Researcher: The target is D,D-heptose 1,7-bisphosphate phosphatase from Hyphomicrobiales: MSATDYAGGPALFLDRDGVVVEESHYLGRAEDVVMIPGVAEAIAEVNRLHIAVVLVTNQAGIARGYYDWSGFAAVQTEISRHLAASGARLDAVFACAYHGEGHEPYRISGHAWRKPGAGMLVAAADMLGIDLRASCLIGDTVTDLQAGRRAGLGRVTLVTTGHGALHLKEHGAALATWPEATVRADAAVAIGEWLAGR

The starting nanobody, numbered sequentially along its chain, is: QVQLQESGGGLVQAGGSLRLSCKASGIIFSELFMTWYRQAPGKERELVALISSPGNTLTVDSVKGRFTISRDNVQNTVYLEMNNLKPEDTAVYYCNADREGELRDYWGQGTQVTVSS

Modeller: Every structure and change in binding discussed here is predicted, not measured.

Researcher: The binder's L103, in CDR3, rests against the target's V142, A174, L175 and W178, and hydrogen-bonds to W178 through its backbone. Is L to K at position 103 deleterious to predicted binding?

Modeller: Yes, severely. No reliable bound arrangement emerges, probably because a charged lysine suits this hydrophobic patch poorly.

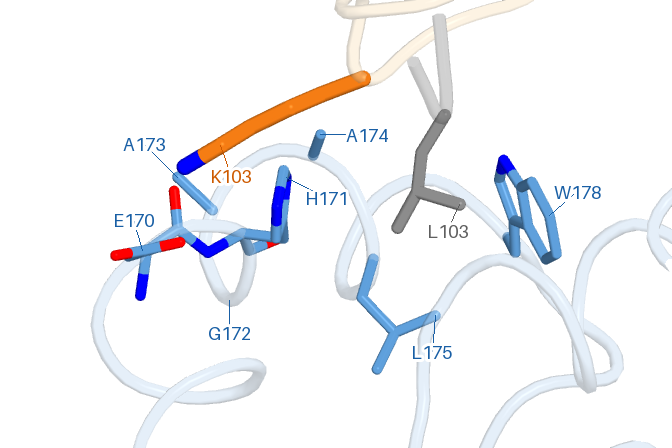
L to K at position 103, overlaid on the earlier pose near the target's A174, L175 and W178, with the old side chain gray, the new one orange and target residues blue. In every panel, a dashed line is a polar contact in that particular model; some don't hold up in repeat predictions, and the text doesn't count them.

Researcher: In CDR3, E100 forms a salt bridge with the target's R114 and touches its P116. Is the interaction likely to be reinforced by E to S at position 100?

Modeller: No, it is predicted to stay about the same. Serine keeps the P116 contact and hydrogen-bonds to the target's R150, which may offset the lost bridge. We keep glutamate.

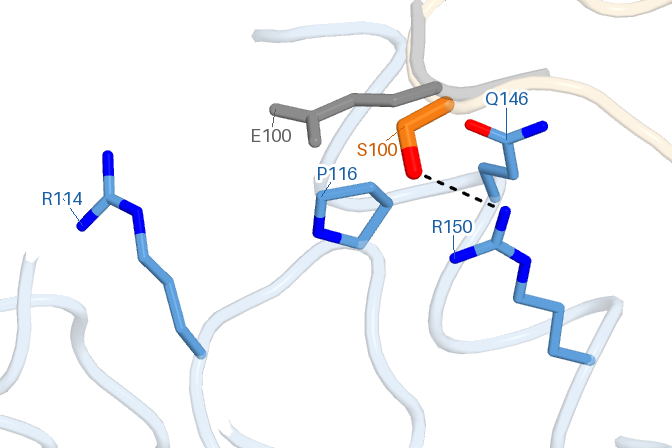
E to S at position 100, with the target's R114, P116 and R150.

Researcher: Take L to V at position 58, G to F at 101 and D to V at 105. L58, in CDR2, touches the target's G119 and V122. In CDR3, G101's backbone hydrogen-bonds to the target's Q146, and D105 pairs with its R149. Does this variant bind less or more avidly?

Modeller: Far less avidly, by prediction, with no dependable placement on the target. A shorter side chain, added bulk and a lost charge could each contribute.

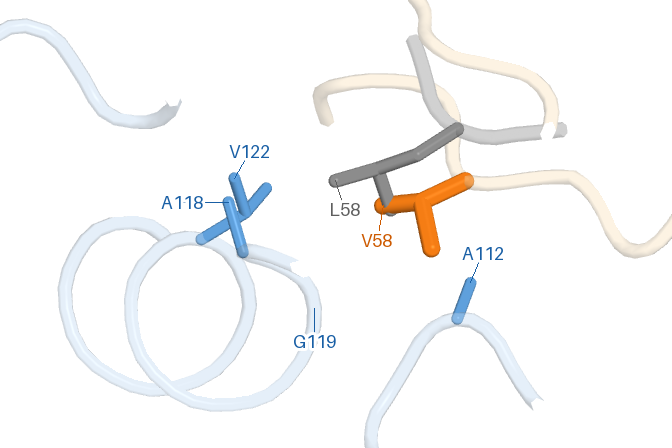
L to V at position 58, with the target's A118, G119 and V122.

Researcher: Does D to E at position 105, at that salt bridge with the target's R149, confer improved recognition?

Modeller: Yes, predicted recognition improves. Glutamate keeps the bridge and also lies against R149, presumably thanks to its extra methylene. The binder's P54, L58 and L103 gain contact with the target's G110, A118 and Q146 respectively, though L103 loses its hydrogen bond to W178. This becomes the current lead.

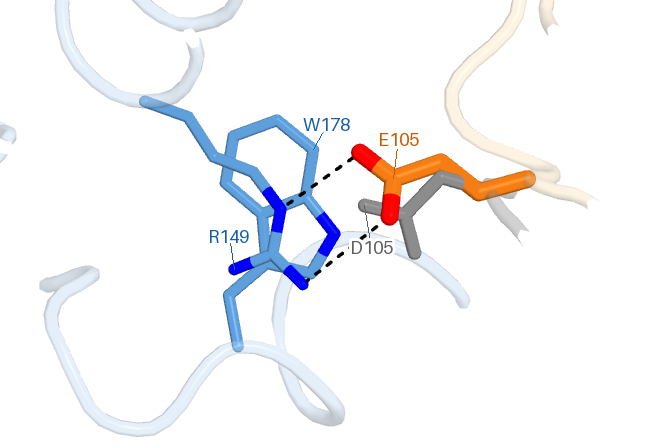
D to E at position 105, with the target's R149 and W178.

Researcher: G101 meets the target's Q146 through its backbone. Does G to S at position 101 raise, lower or preserve binding?

Modeller: It lowers predicted binding. The hydrogen bond survives, and the binder's E44 even gains a salt bridge with the target's R133, so the contacts don't explain the loss. The loop may need a backbone shape that glycine adopts more easily.

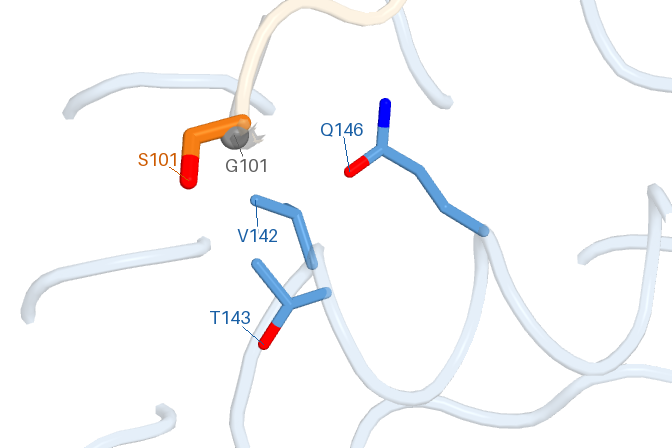
G to S at position 101, with the target's V142, T143 and Q146.

Researcher: L103 now touches the target's V142, Q146, A174, L175 and W178. With L to G at position 103, is binding tightened or loosened?

Modeller: Greatly loosened, by the look of the prediction, which finds no convincing complex. Glycine leaves the patch uncovered, which suggests that avoiding a charge is not enough and nonpolar bulk is needed.

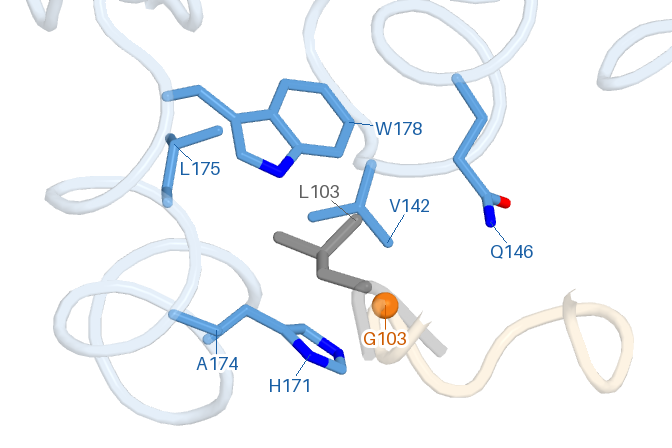
L to G at position 103, overlaid on the earlier pose near the target's V142, L175 and W178.

Researcher: D98, in CDR3, forms a salt bridge with the target's R150. Is D to E at position 98 deleterious?

Modeller: Yes, it is predicted to be. Glutamate keeps the bridge and adds close contact with R150, so no missing interaction accounts for this. The lengthening that helps at 105 may fit less comfortably here.

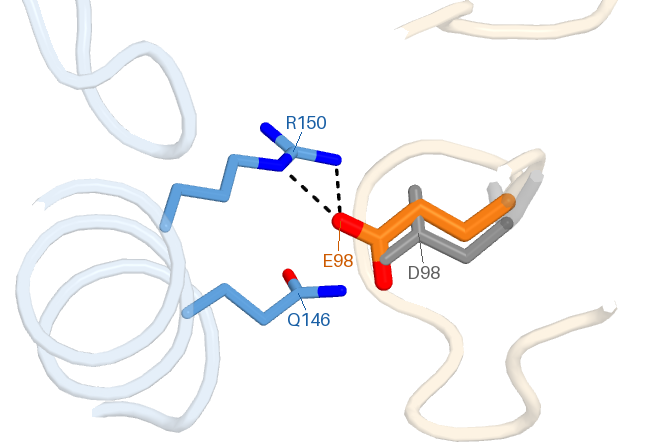
D to E at position 98, with the target's Q146 and R150.

Researcher: T57, in CDR2, only grazes the target's A112, while G101 has its backbone bond to Q146. Is the interaction likely to be reinforced by T to Y at position 57 with G to S at 101?

Modeller: No, the prediction is that it is undermined. Tyrosine still only grazes A112, serine keeps the bond, and the binder's L58 loses the target's A118. The serine is unfavorable alone, so it may be enough to explain this.

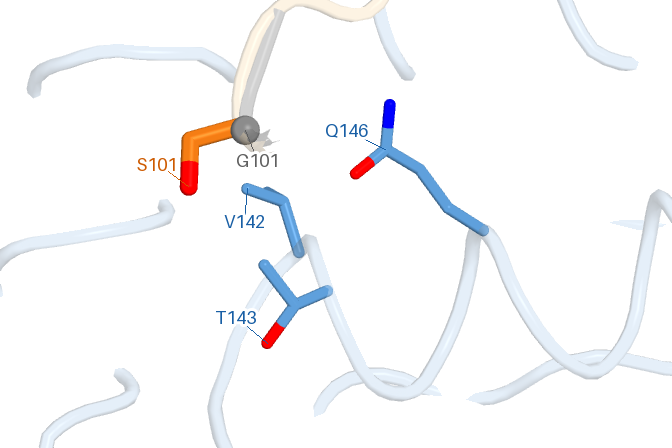
G to S at position 101, with the target's V142, T143 and Q146.

Researcher: Now pair G to S at position 101 with L to V at 103, the residues facing the target's Q146 and hydrophobic patch. Does this variant bind less or more avidly than the current lead?

Modeller: Less avidly, as modelled. Serine keeps its bond, and valine stays on the patch, trading Q146 for the target's H171. The binder's E100 gains the target's T143, while E105 lies less snugly against R149. With serine present, valine's own effect is unclear, but unlike lysine or glycine it allows a credible complex.

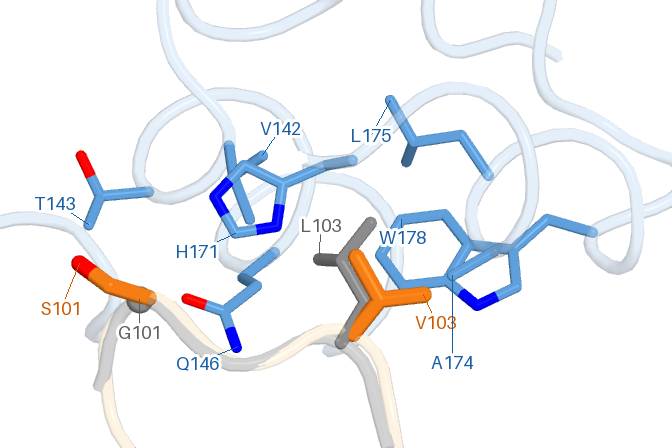
L to V at position 103 and G to S at 101, with the target's Q146, H171, L175 and W178.

Researcher: F33, in CDR1, sits against the target's G117 and R150. Does F to Y at position 33 confer improved recognition?

Modeller: Yes, predicted recognition improves greatly, making this the current lead. Tyrosine keeps R150 and touches the target's P116 instead of G117, while the binder's N56 loses a hydrogen bond to the target's G110. The ring may sit better between proline and arginine, but no new hydrogen bond appears, and the contacts hardly explain so large a gain.

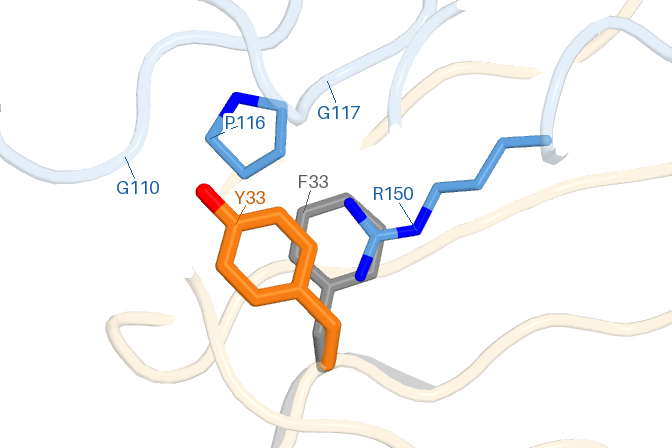
F to Y at position 33, with the target's P116, G117 and R150.

Researcher: Consider P to G at position 54, L to V at 58 and E to D at 105. P54, in CDR2, touches the target's S109 and G110, L58 covers its A118, G119 and V122, and E105 pairs with its R149. Do these mutations raise, lower or preserve binding?

Modeller: They sharply lower predicted binding. Glycine only brushes its neighbors, valine loses A118, and aspartate keeps the bridge without the snug fit. Contacts elsewhere are both gained and lost. Undoing the helpful glutamate probably contributes, but the effects can't be separated.

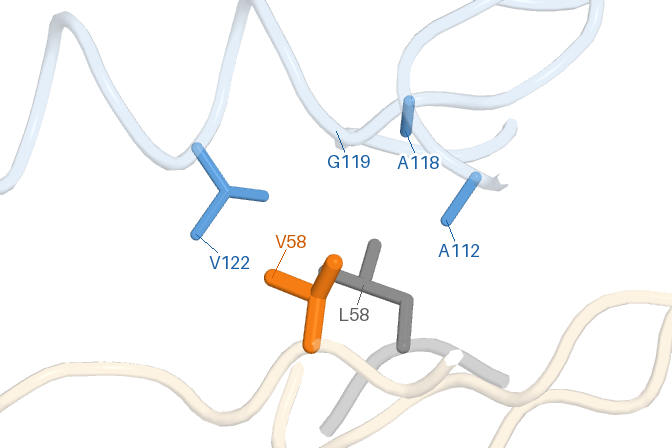
L to V at position 58, with the target's A118, G119 and V122.

Researcher: In CDR2, S53 has no lasting target contact, while N56 hydrogen-bonds to the backbone of the target's S109 and touches G110 and H111. With S to D at position 53 and N to D at 56, is binding tightened or loosened?

Modeller: Tightened, by the look of the prediction, and the current lead takes both. D53 just brushes S109. D56 touches H111 and A112 and hydrogen-bonds to the A112 backbone. The binder's L50 gains the target's R150, and P54 loses G110. A better seating on this target loop is plausible, though neither mutation can be credited alone.

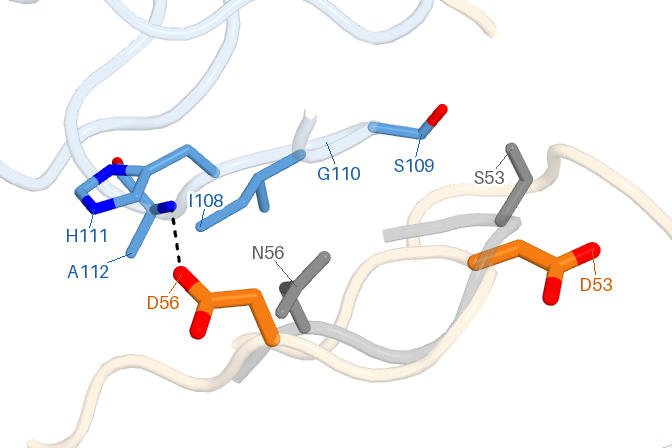
N to D at position 56 and S to D at 53, with the target's S109, G110, H111 and A112.

Researcher: L58 lies over the target's A118, G119 and V122. Is L to W at position 58 deleterious?

Modeller: Yes, strongly so in the prediction, which yields no trustworthy complex. Tryptophan is probably too large for the space against this helix.

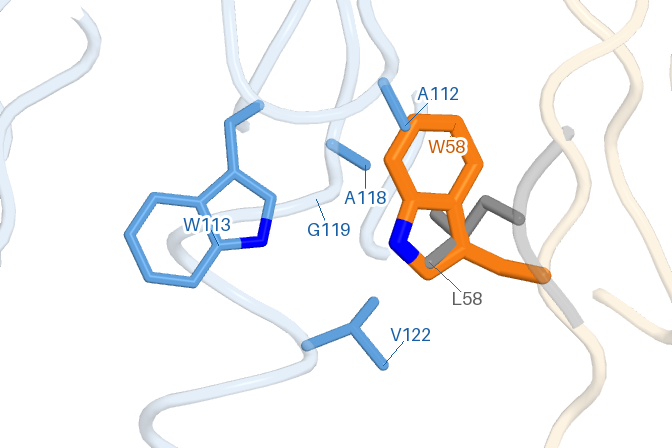
L to W at position 58, with the target's A118, G119 and V122.

Researcher: Y33 contacts the target's P116 and R150, D53 brushes its S109, and P54 rests on S109. Is the interaction likely to be reinforced by Y to K at position 33, D to G at 53 and P to A at 54?

Modeller: No, it is predicted to be badly undermined, with no settled binding position. Replacing a ring with a positive charge beside R150 is a likely cause, though the other mutations may contribute.

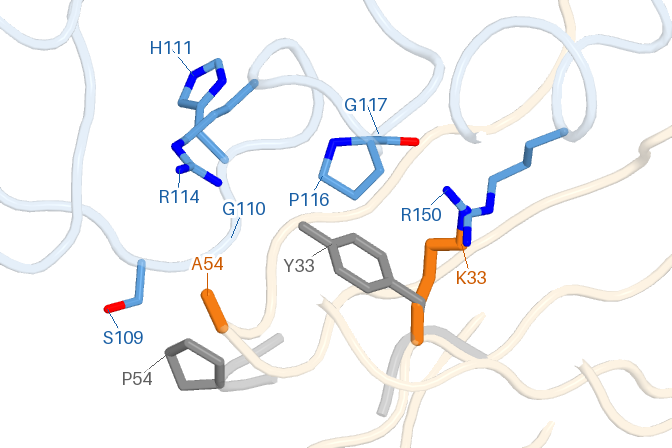
Y to K at position 33 and P to A at 54, overlaid on the earlier pose near the target's S109, P116 and R150.

Researcher: Take S to T at position 52, P to G at 54 and E to V at 102. In CDR2, S52 touches the target's G110 and hydrogen-bonds to its backbone, and P54 rests on S109. In CDR3, E102's backbone bonds to the target's Q146. Does this variant bind less or more avidly?

Modeller: More avidly, as modelled, so it becomes the current lead. Threonine keeps the G110 contacts and reaches the target's A112, perhaps with its extra methyl. Glycine skims S109 and G110, valine keeps the backbone bond, and the binder's T35 gains a hydrogen bond to the target's R150. The credit can't be divided, but glycine at 54 is evidently tolerable in this setting.

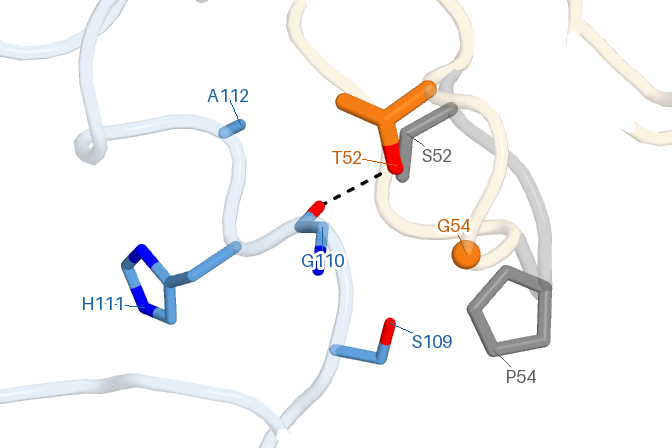
S to T at position 52 and P to G at 54, with the target's S109, G110 and A112.

Researcher: D98 now hydrogen-bonds to the target's Q146 as well as pairing with R150. Does D to I at position 98 confer improved recognition?

Modeller: No, predicted recognition worsens greatly. Isoleucine touches both residues but makes neither polar interaction, which is the likely cost. The binder's N96 gains a hydrogen bond to R150, while Y33 loses contact with R150 and E100 with the target's T143.

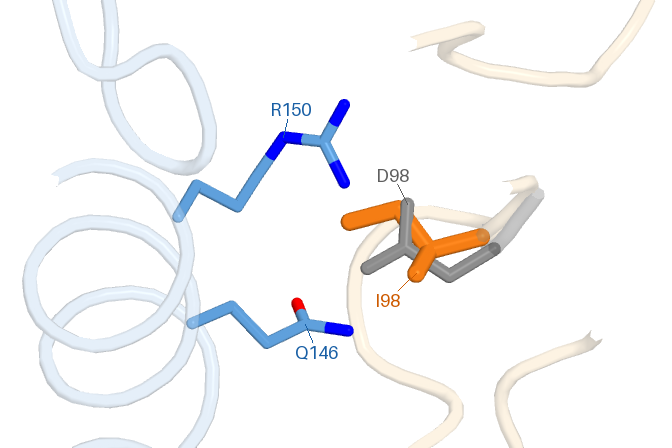
D to I at position 98, with the target's Q146 and R150.

Researcher: Which design is best overall?

Modeller: The one carrying Y33, T52, D53, G54, D56, V102 and E105, predicted to bind far better than the start: QVQLQESGGGLVQAGGSLRLSCKASGIIFSELYMTWYRQAPGKERELVALITDGGDTLTVDSVKGRFTISRDNVQNTVYLEMNNLKPEDTAVYYCNADREGVLREYWGQGTQVTVSS

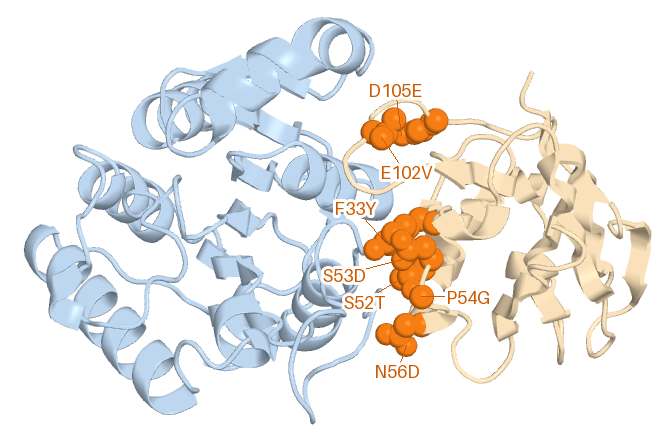
The whole final complex, with the target pale blue, the binder pale orange and side chains that differ from the start as orange spheres.

Researcher: What does this target want from a binder?

Modeller: The predictions favor acids of the right length at its arginines: aspartate at binder position 98 for R150, and glutamate at 105 for R149. The bridge from binder position 100 to R114 appears replaceable. They favor tyrosine at 33 against the target's P116 and R150, leucine at 103 on its patch around V142, L175 and W178, and leucine at 58 over its A118, G119 and V122.

The binder's CDR3 backbone holds the target's Q146, with glycine preferred to serine at 101. Its T52 and D56 hydrogen-bond to the target's loop from G110 to A112, though each is supported only in combination with other mutations.

The predictions argue against lysine or glycine at 103, tryptophan at 58, and a longer or nonpolar side chain at 98. Lysine at 33 and valine at 58 are suspect, but appear only alongside other changes.